The target was a C-type lysozyme inhibitor domain-containing protein, or possibly one domain of it, with the sequence: MNRYKYAAALLGLAMLAGCAGKDYAESQQWNRWVCDSQAEVFWRYADPAHEKVDVRMGGSDVVHRLSLEPSGSGELYSDGTLSFHAKGEEGLVYRTANDDLLGRGCKAP

The starting binder was a nanobody (VHH), numbered here sequentially along its chain rather than by an antibody scheme: QVQLQESGGGLVQAGGSLRLSCAASGSISSKYIMTWYRQAPGKQREWVATMSSSGSIEYASSVEGRFTLSRDNAKNTVYLQMNSLKPEDTAVYYCNLYQRGSDYWGQGTQVTVSS

Predicted structure:
Amino acid sequence: MNRYKYAAALLGLAMLAGCAGKDYAESQQWNRWVCDSQAEVFWRYADPAHEKVDVRMGGSDVVHRLSLEPSGSGELYSDGTLSFHAKGEEGLVYRTANDDLLGRGCKAP
Amino acid sequence: QVQLQESGGGLVQAGGSLRLSCAASGSISSKYIMTWYRQAPGKQREWVATMSSSGSIEYASSVEGRFTLSRDNAKNTVYLQMNSLKPEDTAVYYCNLYQRGSDYWGQGTQVTVSS
């Protein structure tokens, strides 16, 4: 089953809200992932097609809107300063310019 | 296109030391994340320590203060110095290189700490 099929309910909400695409992310619950280092990552889809995500680190109120990029596996999202790479049920977060790791092995507790 | 080779494992008495090496060959990016994991029989793989190409380092709490990462960029090699070894450090130690969206794994090296 393709995860885009789960968007029928989410697309229904977004379609009923009309042209509220910029507000789509605000209707989504945050996914809280905990990394191997115990860092926390909060993320949510920012559009029904899953082409963008919002990401913030625990302890920060700065939200990054990241866009899908080509990758060898999984979904790699980036805005040029922060990268979030989801591979199935876990992922990693790093600073894009220098690959400084912010969290690895991040997954739902 | 990238190959990793761990070495330096062996048998050591509790309280002893070992130094593991992870040598990388092939097309190595200037931007990467190198991670040590370990896995004991019947247990899940456990994160040990991470170094990024910038030199940023983090350790698992179970090894912090006893294990030290360092690197030799000329040899494309990362070292894990393991001091004050305990029987619970017994595992196969693996290195992983993440670069440009791909993971590369070594074959592992056995570390056995006898009491």

The site combined a strand surface, bearing the target's L76, H85, K87, L92, Y94 and R104, with loops containing D36 and S37, S71 to S73, and T96 to L101. It thus offered hydrophobic side chains, the basic K87 and R104, and the acidic pair D99 and D100. All structures and outcomes below were computational predictions, not laboratory measurements.

The first mutant combined I33L in CDR1 with S52Y in CDR2. The binder's I33 had rested against the target's Y94, D99 and L101, and S52 had hydrogen-bonded to D100. Predicted binding fell far below that of the starting design, which remained the running best. The mutant could not be placed reliably on the target. Tyrosine may have been too bulky for the serine's position, but the two mutations were not separated.

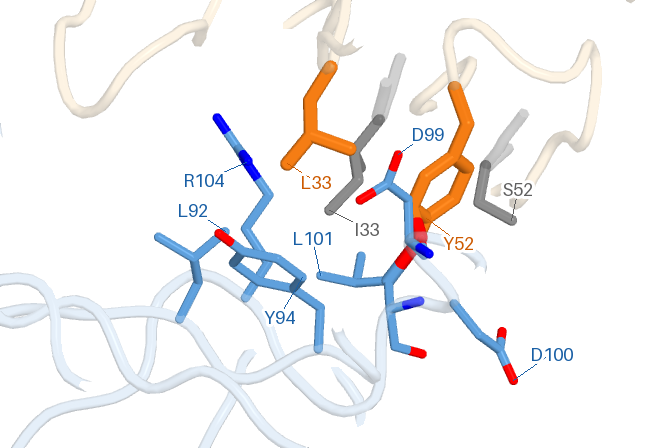
S52Y and I33L near the target's Y94, D99, D100 and L101, with old side chains in gray, new ones in orange and target residues in blue. These views use one predicted model apiece and draw its polar contacts as dashes; the text counts only contacts that most of the models share.

S54A in CDR2 was paired with D103I in CDR3. The binder's S54 had contacted the target's N98 and hydrogen-bonded to D100, while D103 had formed salt bridges with K87 and R104. This mutant was predicted to bind far more loosely than the running best, and its position was uncertain. Neither new side chain could make those polar bonds, so either loss may have been responsible.

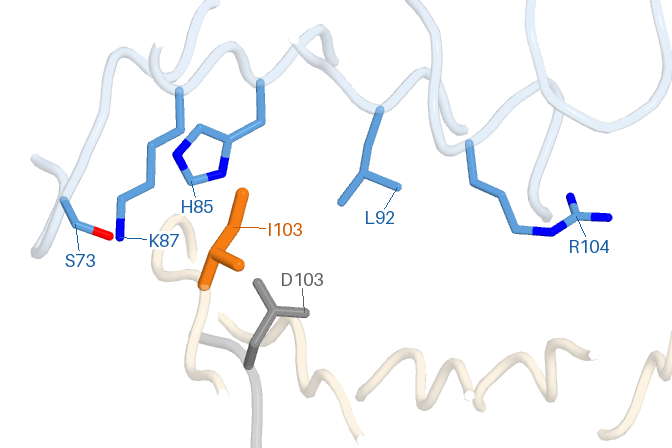
D103I with the target's H85, K87 and R104.

E58Q altered a CDR2 glutamate that had only grazed the target's S37. Introducing it increased the predicted affinity, and the mutant became the running best. Q58 hydrogen-bonded to the backbone of the target's L101. An amide can donate a hydrogen bond where a carboxylate cannot, which plausibly explained the gain.

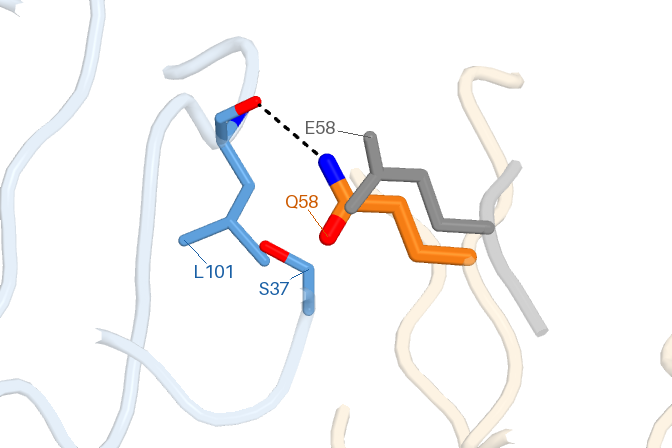
E58Q with the target's S37 and L101.

Y32E replaced a CDR1 tyrosine that, in the running best, lightly touched the target's D99. The result was likely a poorer binder and was not kept. E32 hydrogen-bonded to D99 through its backbone, so the contacts did not explain the decline, although added negative charge near an acidic loop may have contributed.

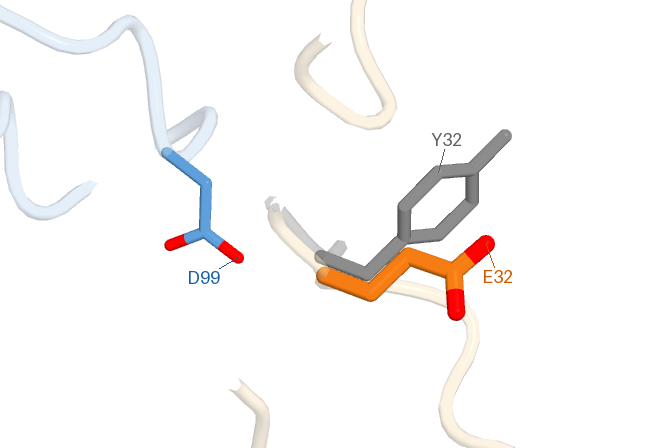
Y32E with the target's D99.

S52H was combined with G101Y in CDR3. The binder's S52 had hydrogen-bonded to the target's D100, and G101 had brushed S71, G72, L76 and H85. Computed binding dropped sharply against the running best, and no dependable binding mode emerged. Both mutations put rings in place of very small residues, so crowding at either position was possible.

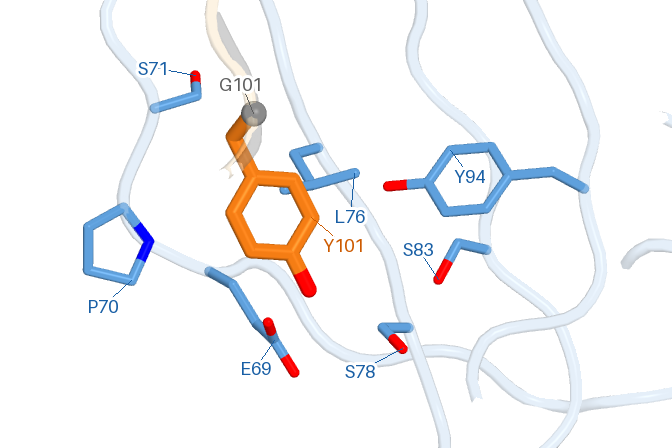
G101Y, laid onto the earlier design's pose, with the target's S71, L76 and Y94.

Another mutant carried Y32H and Y98V. The binder's Y32 had made only a marginal contact with the target's D99, whereas Y98 in CDR3 had lain against H85, L92 and Y94 and hydrogen-bonded to H85 and Y94. The pair was expected to bind much more loosely than the running best, and the complex could not be modelled with confidence. Valine lacks both the ring and the hydroxyl of tyrosine, making Y98V the likelier, though unproven, cause.

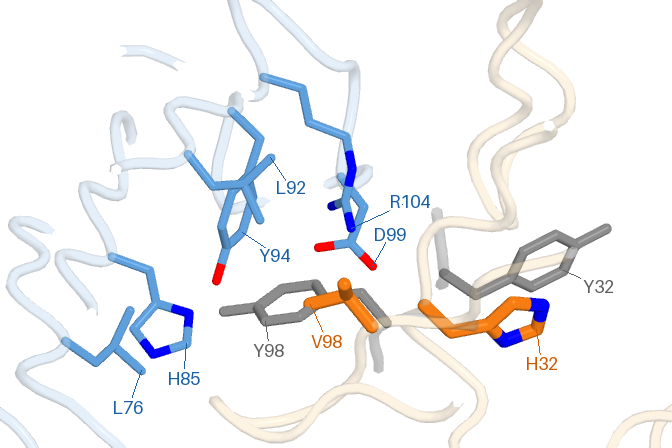
Y98V and Y32H with the target's H85, L92, Y94 and D99.

N96Y and G101E both lay in CDR3, where N96 had hydrogen-bonded to the target's R104 and G101 had skimmed S71, G72, L76 and H85. Introducing them greatly decreased the predicted affinity and left the binder without a credible placement. Tyrosine may have disrupted the bond to R104, or glutamate may have fitted poorly in the glycine's space.

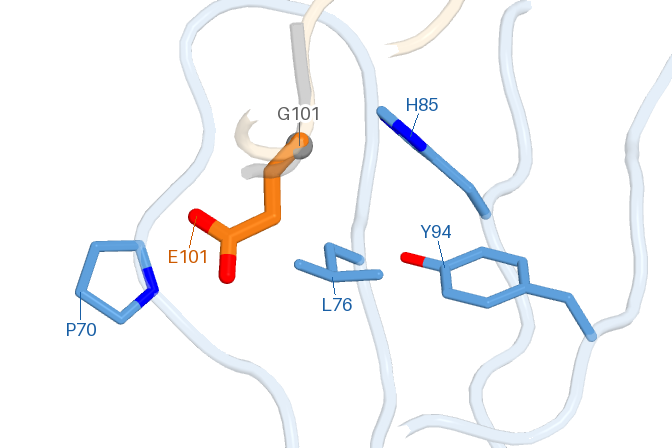
G101E with the target's P70, L76, H85 and Y94.

S52T added a methyl group to the serine that had hydrogen-bonded to the target's D100. This was likely a poorer binder than the running best. T52 touched D99 but no longer bonded to D100, even though it retained a hydroxyl. The position therefore seemed sensitive to shape, consistent with the earlier tyrosine and histidine mutants.

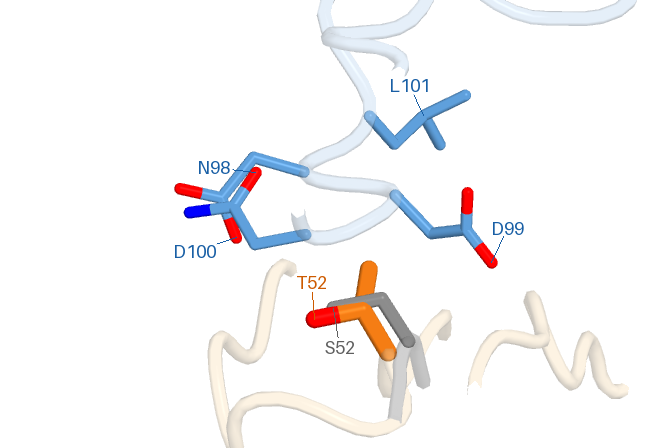
S52T with the target's D99, D100 and L101.

I33L was next paired with S102N in CDR3. In the running best, I33 had contacted the target's Y94 and D99, and S102 had no consistent partner. Predicted binding rose, and both mutations were carried forward. L33 reached L92 and L101 as well as Y94 and D99, while N102 just touched G72. Leucine branches farther from the backbone and may have fitted the hydrophobic patch better, though its effect was not isolated. Its acceptance here also suggested that S52Y had been the main liability in the first mutant.

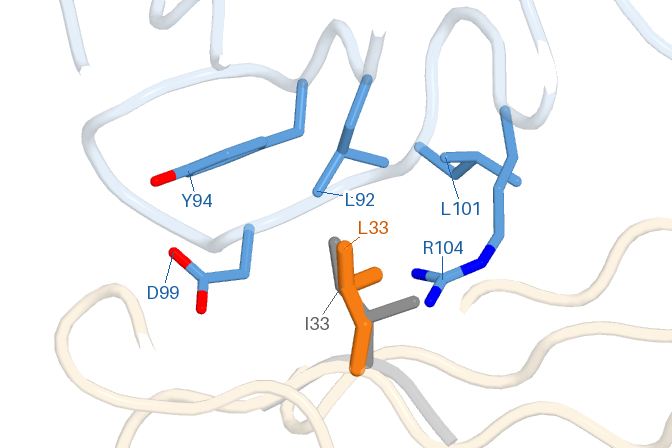
I33L with the target's L92, Y94, D99 and L101.

The reversion L33I was combined with S52D. The binder's L33 had contacted the target's L92, Y94, D99 and L101, and S52 had hydrogen-bonded to D100. The mutant was predicted to bind more loosely than the running best. I33 retained only L101, and D52, although bonded to the L101 backbone, brought its negative charge close to D100. Neighboring contacts also shifted: among other changes, the binder's S54 lost its bond to D100, while S53 gained one to the N98 backbone. Charge repulsion and reduced hydrophobic contact were both plausible causes.

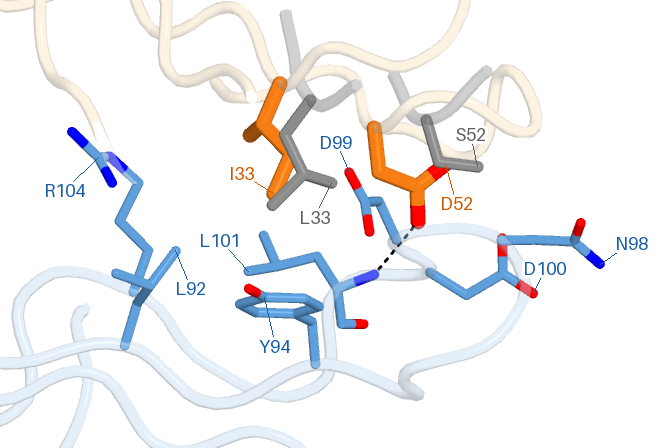
L33I and S52D with the target's L92, Y94, D100 and L101.

S56Y in CDR2 and G101N altered residues with only faint contacts, S56 to the target's D100 and G101 to S71, G72 and H85. Introducing them decreased the predicted affinity relative to the running best. Y56 settled against D100, and N101 against S71 and L76. These fuller contacts did not account for the loss, which could not be assigned to either mutation.

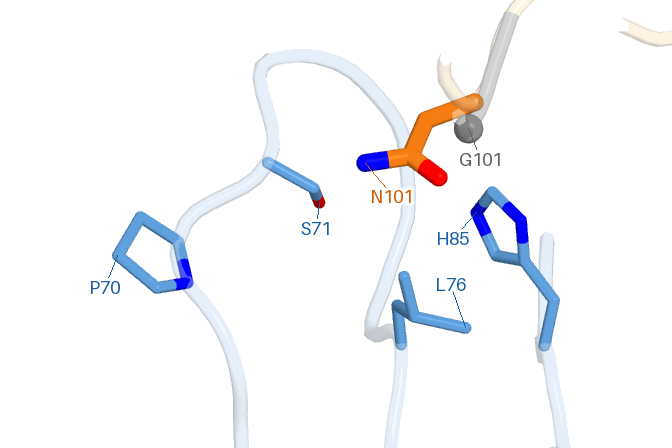
G101N with the target's S71, L76 and H85.

K31H in CDR1 was paired with D103E. The binder's K31 had contacted the target's D99 and hydrogen-bonded to the T96 backbone, while D103 had formed salt bridges with K87 and R104. The mutant was likely a far better binder and became the running best. H31 hydrogen-bonded to D99, and E103 kept the salt bridges. Elsewhere in the binder, N102 gained a hydrogen bond to the target's G72 backbone, and Y32 lost its backbone bond to D99. Histidine may have suited D99, and the longer glutamate may have let CDR3 sit more favorably, but their contributions were not separated.

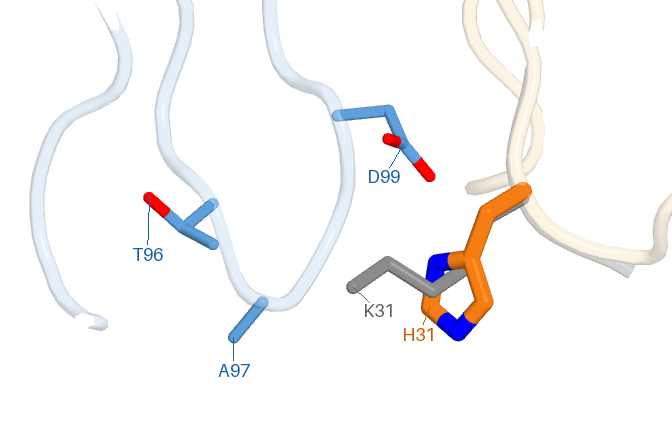
K31H with the target's T96, A97 and D99.

T50I changed a CDR2 threonine that had rested against the target's L101. Modelled binding fell far below that of the running best. I50 still touched L101 and the binder's Y32 regained its backbone bond to D99, but E103 lost its salt bridge to R104. The larger side chain may have shifted the interface enough to break that pairing.

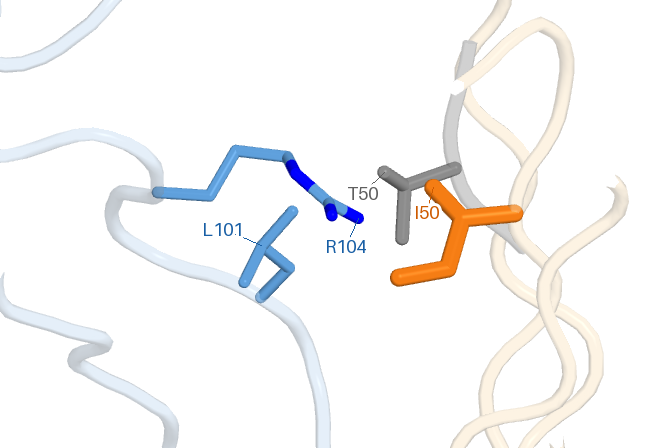
T50I with the target's L101 and R104.

T35I in CDR1 was combined with Y98R. The binder's T35 had lain against the target's R104, and Y98 had contacted L92 and hydrogen-bonded to H85 and Y94. The pair was expected to bind far more loosely than the running best, and no reliable complex was obtained. Arginine may have suited this partly hydrophobic surface poorly, particularly with the basic R104 nearby, although T35I could also have contributed.

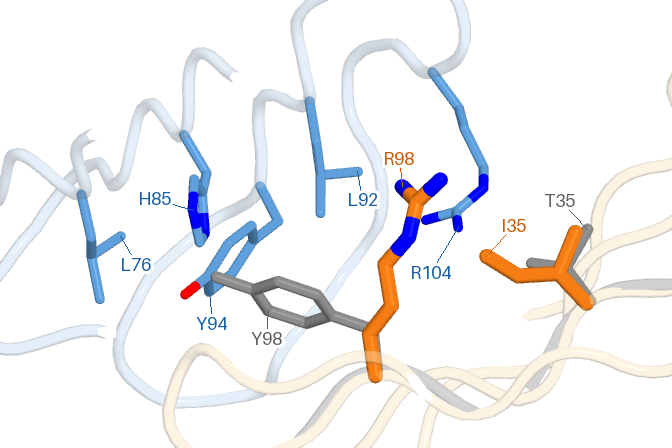
Y98R and T35I, laid onto the earlier design's pose, with the target's H85, L92, Y94 and R104.

T50F placed an aromatic ring where threonine had touched the target's L101. Introducing it greatly decreased the predicted affinity relative to the running best. F50 contacted L101 and R104, and new bonds formed from the binder's S54 and R100 to the target's backbone. However, L33 lost contact with L101, and S52 and S54 lost their bonds to D100. As with isoleucine, extra bulk at this position seemed to displace useful contacts elsewhere.

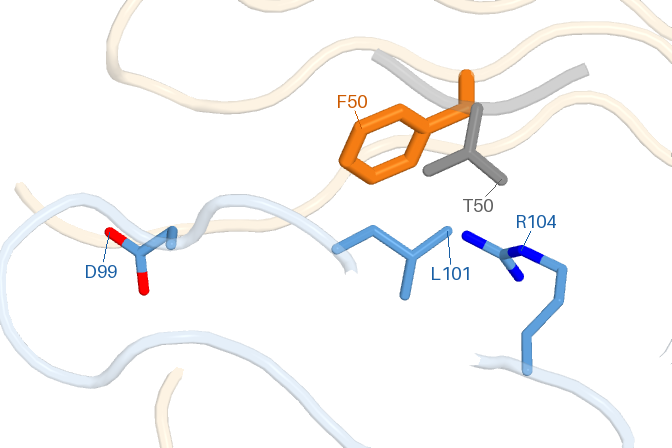
T50F with the target's D99, L101 and R104.

Y32P and L33K changed adjacent CDR1 residues. Y32 had grazed the target's D99, and L33 had rested on L92, Y94 and L101. This was likely a much poorer binder than the running best, with no trustworthy placement. Lysine would have brought charge into a hydrophobic patch, and proline may have distorted the loop.

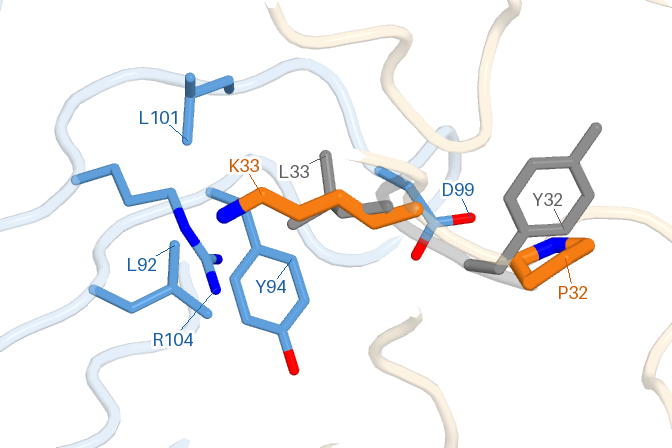
L33K and Y32P, laid onto the earlier design's pose, with the target's L92, Y94, D99 and L101.

The best design overall carried K31H, I33L, E58Q, S102N and D103E. It had a confidently modelled interface and was predicted to bind far better than the starting nanobody. Its sequence was: QVQLQESGGGLVQAGGSLRLSCAASGSISSHYLMTWYRQAPGKQREWVATMSSSGSIQYASSVEGRFTLSRDNAKNTVYLQMNSLKPEDTAVYYCNLYQRGNEYWGQGTQVTVSS

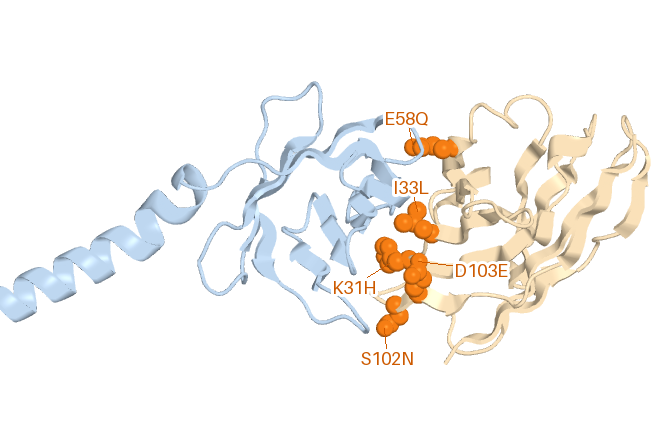
The whole final complex, with the target in pale blue, the binder in pale orange and the side chains that differ from the start as orange spheres.

Taken together, the predictions favored a binder that covered the target's hydrophobic patch, with leucine at 33 against L92, Y94 and L101 and tyrosine at 98 against H85, L92 and Y94. At the acidic loop they favored hydrogen-bond donors: H31 and S53 for the target's D99, small serines at 52, 54 and 56 for D100, and Q58 for the L101 backbone. The target's K87 and R104 were best met by an acidic residue at 103, with the binder's T35, Y37 and N96 also engaging R104. The binder's G101 and N102 bonded to the G72 backbone, and framework W47 covered D36 and S37.

The predictions argued against larger hydrophobic residues in place of T50, even a modest enlargement of S52, and negative charge near D99 and D100. Mutants that replaced Y98 or G101, put lysine at 33 or removed the charge at 103 also fared poorly, although each carried another mutation. Every predicted improvement came from conservative or moderate substitutions that preserved the hydrophobic contacts and salt bridges.